Interviewer: Which surface of the target does this nanobody cover?

Designer: It covers several strands and neighbouring loops of a bacterial ChrR-like cupin domain-containing protein, including the chain's C-terminal stretch. Every structure and outcome here is computed rather than measured.

Interviewer: The target sequence is: MNEAIQRQTAEMPWRAFPDAPGVSYKTLRKHEGGGLSLLLRFAPGASYHPHRHPGGEEYFVLEGELDDLGRAWAKGSYLWHPPGSVHRPSSRAGAVVLVILPQAVELLAGGAGYDA

The starting binder is: EVQLVESGGGVVQPGRSLRLSCAASGFTFSDYRMHWVRQAPGKGLEWIGWIDQLYILKYNPSLKSLVTISRDDSTNTLYLQMNSLRAEDTAIYYCARSDPDKLPMEIDYWGKGTLVTVSS

Predicted complex (target, then binder):
């Protein structure tokens, strides 16, 4: 029997990505099959690594603006990236984004390669 | 005590596939980034890739088309699937761990390795 999961996200700590300065996350749910639901926060000027979404990605901008697809997406924006999509999100203004991933994310060698 | 035990190595013909396993114990496996690294005879270490606690994957670009890394947090097991094996894939294959709160390549524990020999 599956049970509902609840999170009061304001009470959860942000965790940093050490290799992506200014990007932090809160894990909401790990999906069967390697998917993930999380909150993602960009400090002003931060960017995440270029990556591919084999299962696609949905996101909703909760605060600030996310720079993606060549423009800034303000609070209230919903975006869906289809399976196989590649992008490199960033935020000049800073952002908080709800992200839902049906499958594992693959970081690409672009920009940084596989570096440490 | 942290332990990483690789298995599934052996002698395999060129063109075949092989899946390696790494059984982890002594730590909360689901909280850590896990790596595969190999060392061919007479060569230095060659990093294959990692999968972290968020299921984020990163591969060595030169090996990306040949390998798939996965994890099963319910059995504390890391996997490496290798396809279309070639003689140059002969190596000792190591499972390794890094703390996700540190830089990814700061590996803190290594397995003993499992030997894969690709030979006619």
């Amino acid at each position: 029997m599956n049970e509902a999961i609840q999170r009061q996200t304001a009470e959860m700590p942000w965790r940093a990505f050490p290799d992506a300065p200014g990007v932090s996350y809160k894990t909401l749910r790990k999906h069967e099959g390697g998917g993930l639901s999380l909150l993602l926060r960009f400090a002003p000027g931060a960017s995440y690594h270029p990556h591919r979404h084999p299962g696609g990605e949905e996101y909703f901008v909760l605060e600030g603006e996310l720079d993606d697809l060549g423009r800034a997406w303000a609070k209230g924006s919903y975006l869906w990236h289809p399976p196989g999509s590649v992008h490199r999100p960033s935020s000049r203004a800073g952002a908080v984004v709800l992200v839902i991933l049906p499958q594992a994310v693959e970081l690409l060698a672009g920009g940084a390669g596989y570096d440490a | 005590e942290v332990q990483l035990v690789e298995s599934g190595g052996g002698v395999v013909q060129p063109g075949r596939s092989l899946r390696l396993s790494c059984a982890a114990s002594g730590f909360t496996f689901s909280d850590y980034r896990m790596h595969w690294v190999r060392q061919a005879p007479g060569k230095g270490l060659e990093w294959i890739g990692w999968i972290d606690q968020l299921y984020i994957l990163k591969y060595n670009p030169s090996l990306k088309s040949l390998v798939t890394i996965s994890r099963d947090d319910s059995t504390n097991t890391l996997y490496l699937q290798m396809n279309s094996l070639r003689a140059e894939d002969t190596a000792i294959y190591y499972c390794a761990r890094s703390d996700p709160d540190k830089l990814p390549m700061e590996i803190d524990y290594w397995g003993k390795g499992t030997l894969v020999t690709v030979s006619s």

Numbering is sequential along each chain, with no antibody scheme. Binder Tyr55 touches target Lys30, Gly34 and Ala104, while binder Leu103 meets target Pro18 and Asp19, and binder Met105 meets target Ala116. Does Y55F+L103W+M105P push predicted affinity up or down?

Designer: Up, so this becomes the running best. Phe55 adds target Gly35 and a backbone hydrogen bond to target Val105. Trp103 adds target Ala112, while Pro105 only grazes the surface. Broader packing may help, but no single substitution can take the credit.

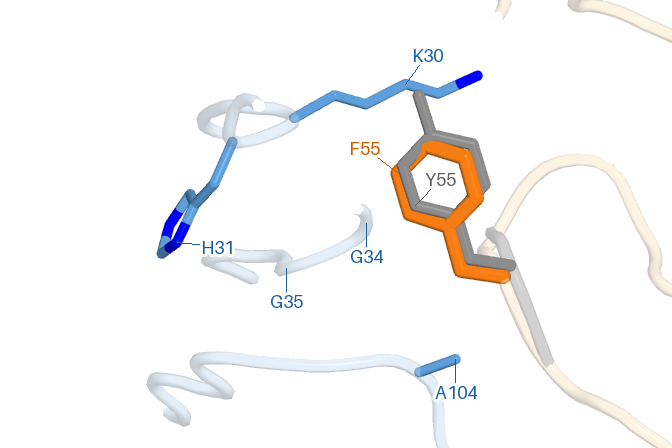
Y55F, old side chain gray and new orange, beside target Lys30, Gly34, Gly35 and Ala104 in blue. Only one of the repeated predictions is pictured each time, with dashes for its possible hydrogen bonds; only those that persist from model to model count as bonds in the text.

Interviewer: Binder Leu54 rests against target Phe17, Tyr25 and Leu36, and binder Phe55 and Leu57 both touch target Ala104. Is predicted binding gained or reduced with L54V+F55Y+L57R?

Designer: Greatly reduced. The contacts persist, and Arg57 even adds a hydrogen bond to the backbone of target Ala104, so they don't explain the drop.

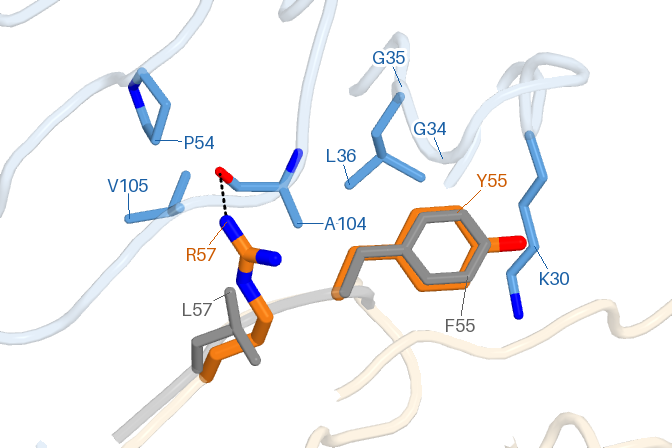
F55Y and L57R near target Lys30, Ala104 and Val105.

Interviewer: Binder Leu57 pairs its backbone with target Val105 and Leu107, and binder Tyr59 lies against target Glu106. Is the L57E+Y59K variant predicted to bind better than the running best?

Designer: No, it's modelled as a far poorer binder. Neither new residue holds a steady contact, and binder Trp50 leaves target Leu107. The new charges may unsettle the strand pairing made by the binder's CDR2.

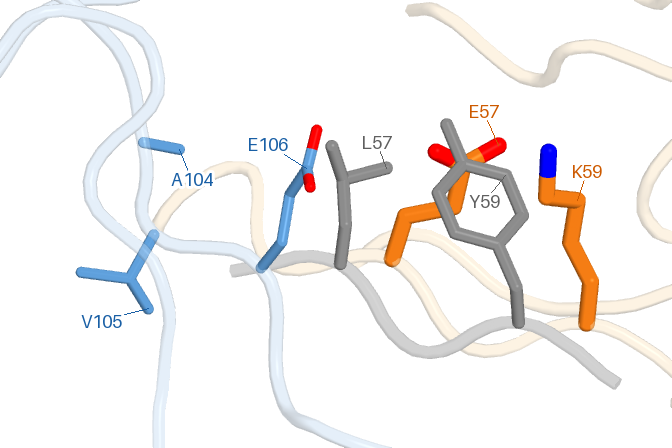
L57E+Y59K beside target Ala104, Val105 and Glu106.

Interviewer: In CDR3, Trp103 covers target Pro18, Asp19 and Ala112, while binder Asp101 and Pro105 make only glancing contact. Which way does D101V+W103Y+P105I move computed affinity?

Designer: Down. Val101 stays peripheral and Ile105 meets target Ala112, but Tyr103 loses target Pro18. Uncovering that nonpolar ring may contribute.

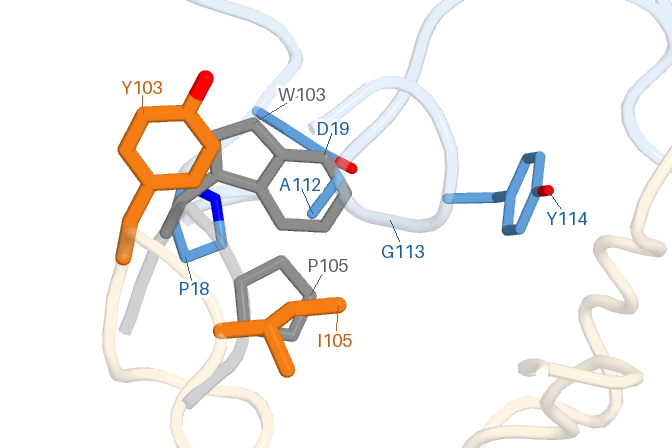
W103Y and P105I near target Pro18, Asp19 and Ala112.

Interviewer: Binder Leu54 occupies the hydrophobic patch around target Phe17, and binder Leu57 touches target Ala104. Does L54I+L57I gain or lose predicted binding?

Designer: It gains, and both substitutions carry forward. The isoleucines keep the same partners, so the contacts offer no explanation. Branching near the backbone favors extended strands, which might suit this segment.

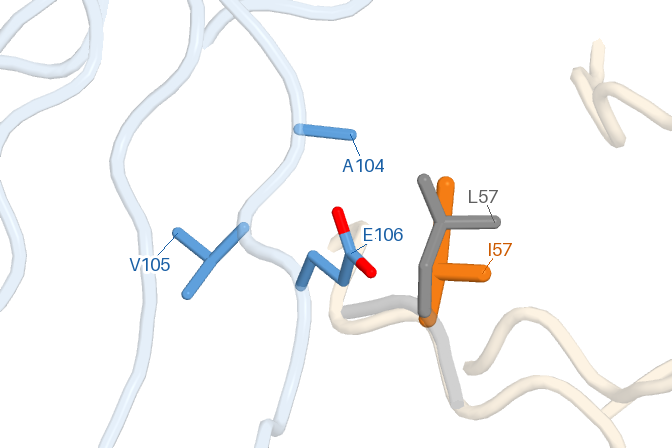
L57I alongside target Ala104, Val105 and Glu106.

Interviewer: With those isoleucines in place, binder Trp103 touches target Pro18, Asp19, Gly111 and Ala112. Is I54L+I57L+W103P expected to bind better than the running best?

Designer: No, far worse in the prediction. The leucines preserve their positions' contacts, but Pro103 has no lasting partner. Proline is probably too compact to span the two target loops.

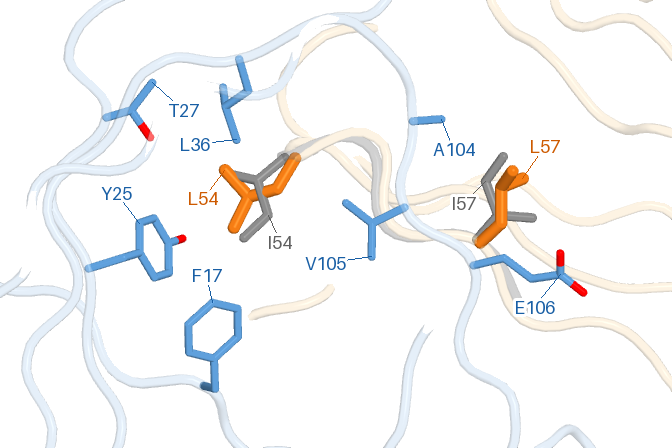
I54L and I57L with target Phe17, Tyr25, Leu36 and Val105.

Interviewer: Binder Pro105 skims target Ala112 through Tyr114. Starting from the same Ile54 and Trp103 contacts, does I54L+W103P+P105M raise or lower modelled affinity?

Designer: It lowers it sharply. Pro103 again loses hold, and binder Ile107 leaves target Tyr114. Met105 reaches target Gly113, apparently too little to compensate.

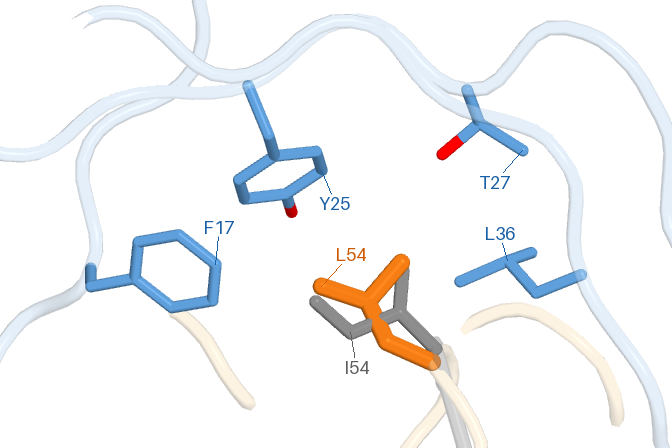
I54L among target Phe17, Tyr25, Thr27 and Leu36.

Interviewer: Again binder Ile54 sits by target Phe17, and binder Trp103 spans both loops. Is predicted binding gained or reduced with I54L+W103L?

Designer: Neither; it's about unchanged, so the running best stays. Leu54 keeps its patch, and Leu103 retains target Pro18 and Asp19 without reaching Gly111 or Ala112. Hydrophobic cover of the first loop may be enough.

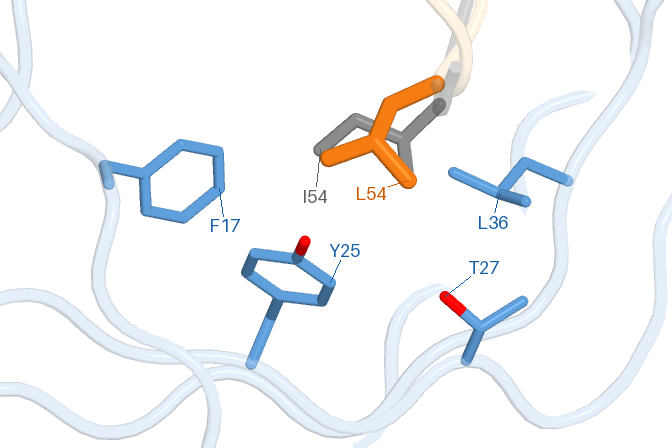
I54L facing target Phe17, Tyr25 and Leu36.

Interviewer: Next to binder Ile54, Gln53 hydrogen-bonds to target Tyr25, and binder Ile107 touches target Tyr114. Is Q53D+I54L+I107L a better binder by prediction?

Designer: No, they're on par, and nothing carries forward. Asp53 loses the Tyr25 bond but keeps a backbone bond to target Lys30, and both leucines maintain the packing. A salt bridge from binder Asp101 to target Arg15 may offset the loss.

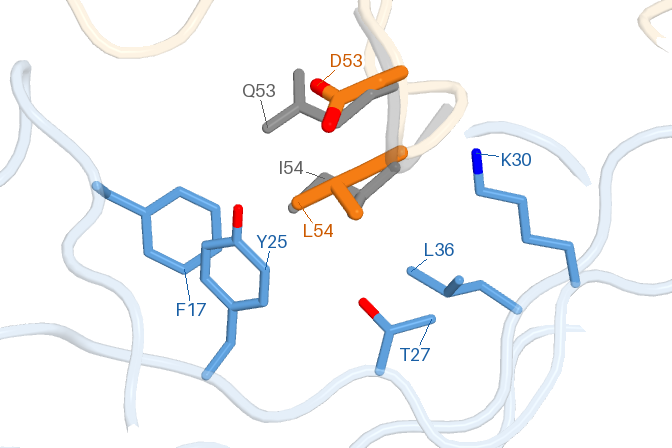
Q53D and I54L near target Phe17, Tyr25 and Lys30.

Interviewer: Binder Gln53 bonds to target Tyr25, binder Phe55 lies over target Gly34 and Gly35, and binder Pro104 brushes target Ala112. Does Q53Y+F55W+P104V send predicted affinity up or down?

Designer: Far down. The binder can't be placed reliably, leaving no contacts to interpret. Two larger rings might crowd CDR2, but that is conjecture.

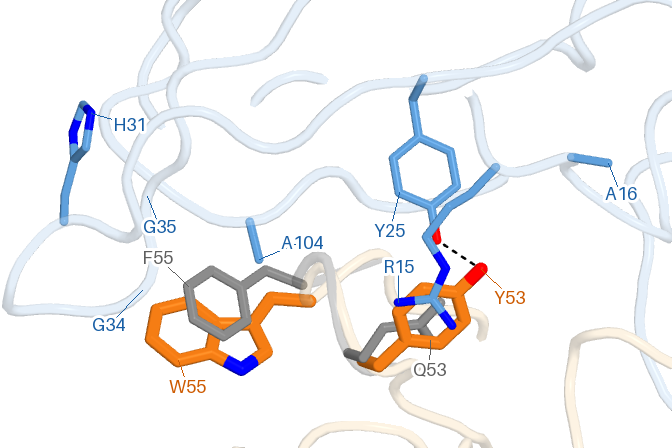
Q53Y and F55W with target Arg15, Tyr25, Gly34 and Ala104.

Interviewer: Binder His35 grazes target Tyr114, which binder Ile107 also touches, and binder Gln53 has its bond to target Tyr25. Does H35W+Q53Y+I107Y gain or lose computed binding?

Designer: It loses heavily. Trp35 and Tyr107 both meet target Tyr114, and Tyr53 keeps its bonds while adding target Arg15. Binder Leu45 loses target Ala116, but that hardly explains so large a fall.

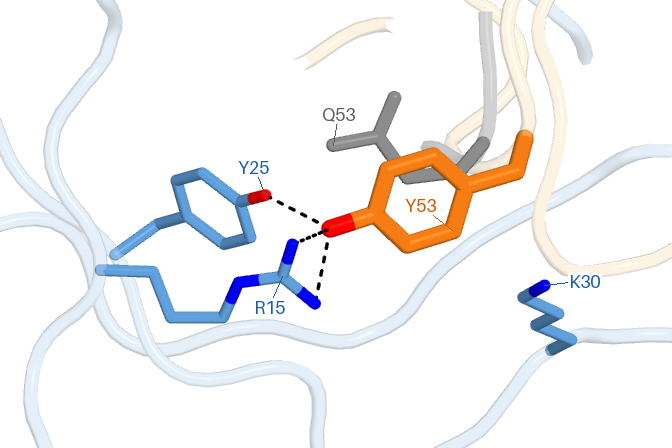
Q53Y beside target Arg15, Tyr25 and Lys30.

Interviewer: The target partners of binder Trp103 include the acidic Asp19. Is the W103R variant predicted to beat the running best?

Designer: No, it's expected to bind far more poorly. Arg103 keeps target Pro18 and forms a salt bridge with Asp19, yet loses Gly111 and Ala112. Binder Trp50 and Lys58 also lose hydrogen bonds to the target's tail. An exposed charge pair probably can't repay those losses and the cost of shedding water.

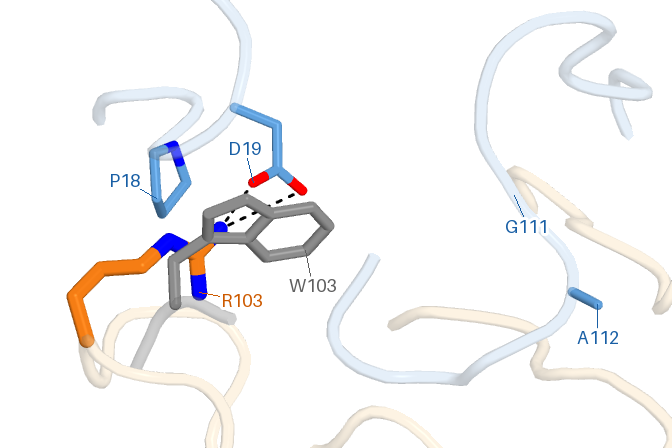
W103R with target Pro18, Asp19, Gly111 and Ala112.

Interviewer: Binder Ser30 makes a backbone hydrogen bond to target Lys30, while the isoleucines at 54 and 57 hold the hydrophobic patch and paired strand. Does S30D+I54L+I57L move predicted affinity up or down?

Designer: Neither direction, it seems, so the running best stands. All three keep their contacts, and Asp30 gains no salt bridge. Either the isoleucines' advantage is modest or the aspartate masks their removal.

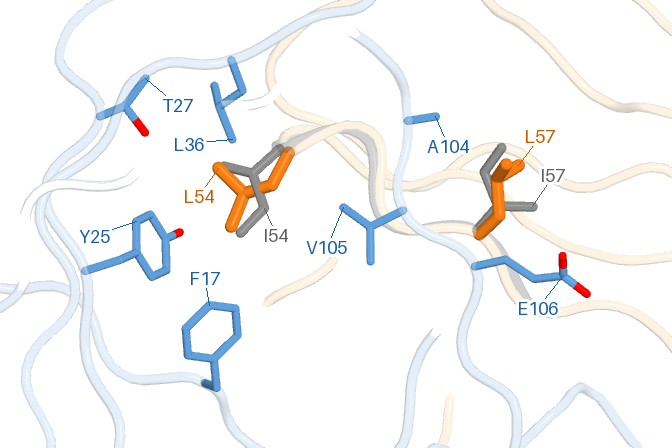
I54L and I57L near target Phe17, Tyr25, Ala104 and Val105.

Interviewer: Binder Phe55 covers target Lys30, Gly34, Gly35 and Ala104. Is modelled binding gained or reduced with F55Q?

Designer: Reduced. Gln55 keeps the backbone bond to target Val105 but loses Lys30 and Gly35. Glycines leave the target's backbone exposed, and a flat ring probably covers it better than a flexible polar chain.

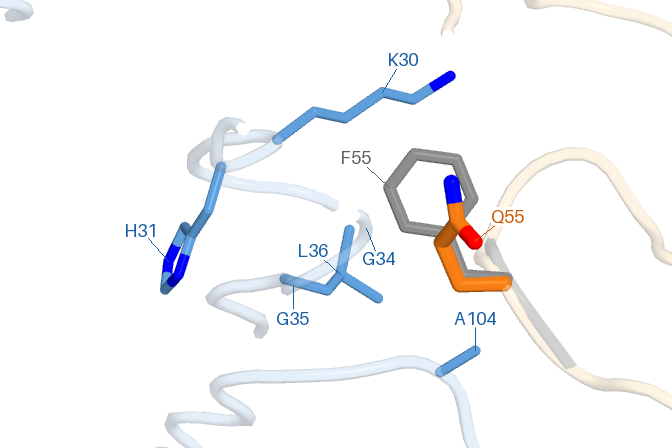
F55Q over target Lys30, Gly34, Gly35 and Ala104.

Interviewer: Binder Ile57 pairs with the target strand, binder Trp103 spans the loops, and binder Pro105 skims the tail. Is I57L+W103D+P105F computed to be the better binder?

Designer: No, a far poorer one, with no trustworthy bound arrangement. Asp103 might be repelled by target Asp19, though this variant can't separate that from the other substitutions.

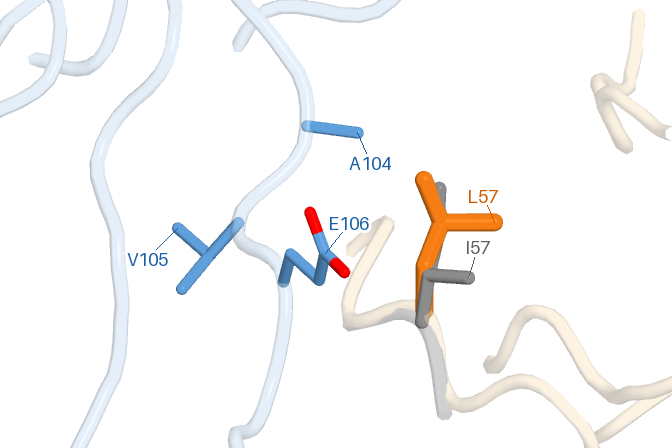
I57L next to target Ala104, Val105 and Glu106.

Interviewer: Binder Lys58 touches target Leu107 and Gly111 through Gly113, and hydrogen-bonds to the backbone of target Gly110. Does K58W push predicted affinity up or down?

Designer: Up, and it joins the running best. Trp58 gives up that bond and target Gly113, but lies across Leu107, Leu108, Ala109, Gly111 and Ala112. Its broad ring likely suits this nonpolar stretch. Binder Asp101 also regains its salt bridge to target Arg15.

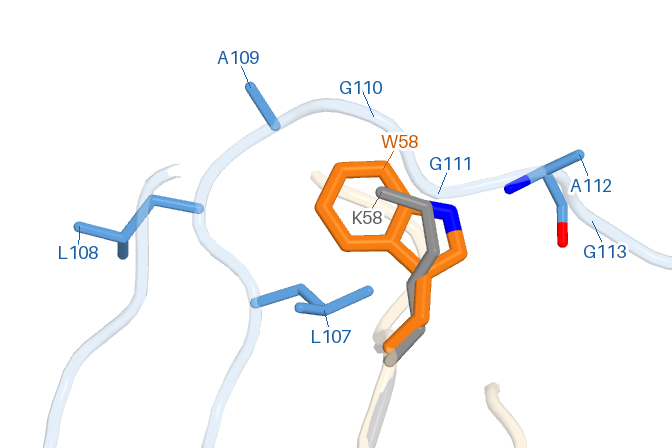
K58W along target Leu107 through Gly113.

Interviewer: Binder Ile56 touches target Phe17 and Leu107, whereas binder Glu106 has no steady partner. Does I56W+E106D gain or lose expected binding?

Designer: It loses. Trp56 adds target Leu36, Tyr48, Leu101 and Val105, hydrogen-bonding to Tyr48, while Asp106 stays unengaged. The contacts don't explain the loss; the larger ring may fit with strain, or the aspartate may alter CDR3.

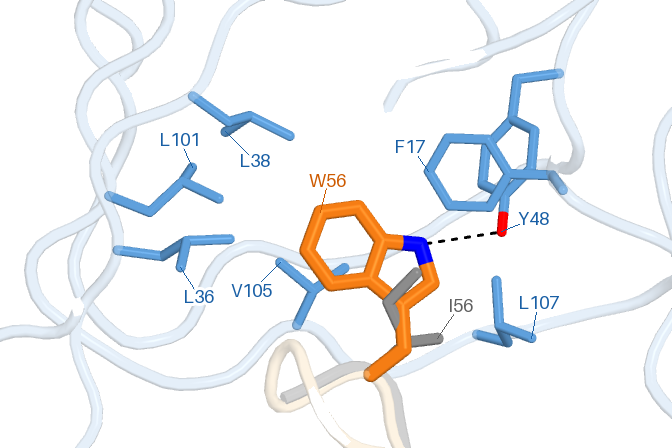
I56W among target Phe17, Leu36, Tyr48, Val105 and Leu107.

Interviewer: Binder Trp50 bonds to the backbone of target Ala112, and binder Gln53 and Ile54 both engage target Tyr25. Is W50S+Q53R+I54L predicted to bind better than the running best?

Designer: No, it's predicted to be far poorer, and its placement is uncertain. Removing the tryptophan could leave a gap, and Arg53 could repel target Arg15, but neither effect is isolated.

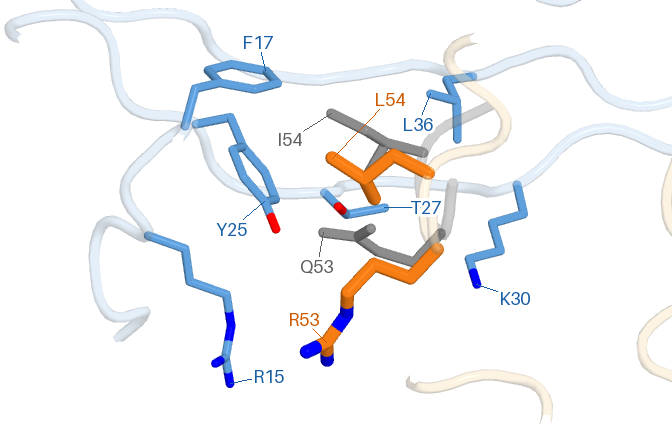
Q53R and I54L with target Arg15, Phe17, Tyr25 and Lys30.

Interviewer: Binder Ile57 touches target Ala104, binder Trp103 covers both loops, and binder Pro104 brushes target Ala112. Does I57S+W103Q+P104Y raise or lower computed affinity?

Designer: It lowers it greatly. Ser57 keeps the strand pairing and adds a bond to the backbone of target Val105, but loses Ala104. Gln103 scarcely reaches the target, and Tyr104 finds no lasting contact. Lost nonpolar packing is a plausible cause.

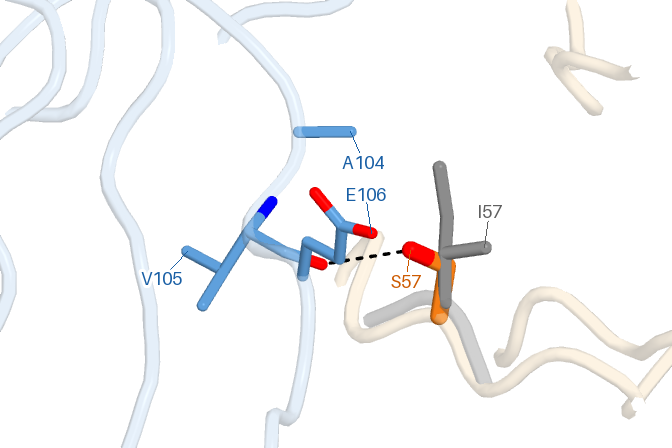
I57S beside target Ala104, Val105 and Glu106.

Interviewer: Which design is best overall?

Designer: The one carrying L54I+Y55F+L57I+K58W+L103W+M105P. It is predicted to bind far better than the start, with a confidently modelled interface. Its sequence is: EVQLVESGGGVVQPGRSLRLSCAASGFTFSDYRMHWVRQAPGKGLEWIGWIDQIFIIWYNPSLKSLVTISRDDSTNTLYLQMNSLRAEDTAIYYCARSDPDKWPPEIDYWGKGTLVTVSS

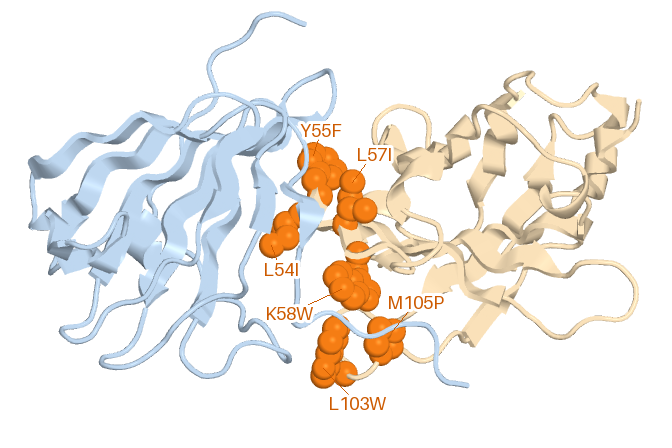
The whole final complex, target pale blue and binder pale orange, with side chains that differ from the start as orange spheres.

Interviewer: What does this target want from a binder?

Designer: The predictions favor a hydrophobic CDR2 whose backbone, at positions 55 and 57, pairs with target Val105 and Leu107. Isoleucine or leucine suits 54 and 57, with a possible edge for isoleucine. Phenylalanine at 55 covers the target's glycines, and tryptophan at 58 covers the start of its tail. In CDR3, they favor a sizeable hydrophobic residue at 103, tryptophan or leucine, against target Pro18 and Asp19.

Around that core, the best design keeps hydrogen bonds from binder Trp50 and Gln53, salt bridges to target Arg15 and Lys30, and nonpolar packing around target Tyr114, though their separate contributions are untested.

The predictions argue most directly against arginine at binder position 103 and glutamine at 55. Combined substitutions also caution against charged or small polar residues at 57, proline or polar residues at 103, and extra aromatic bulk at 53 or 56. On this surface, an added salt bridge or hydrogen bond is no assurance of better predicted binding, especially when it displaces nonpolar packing.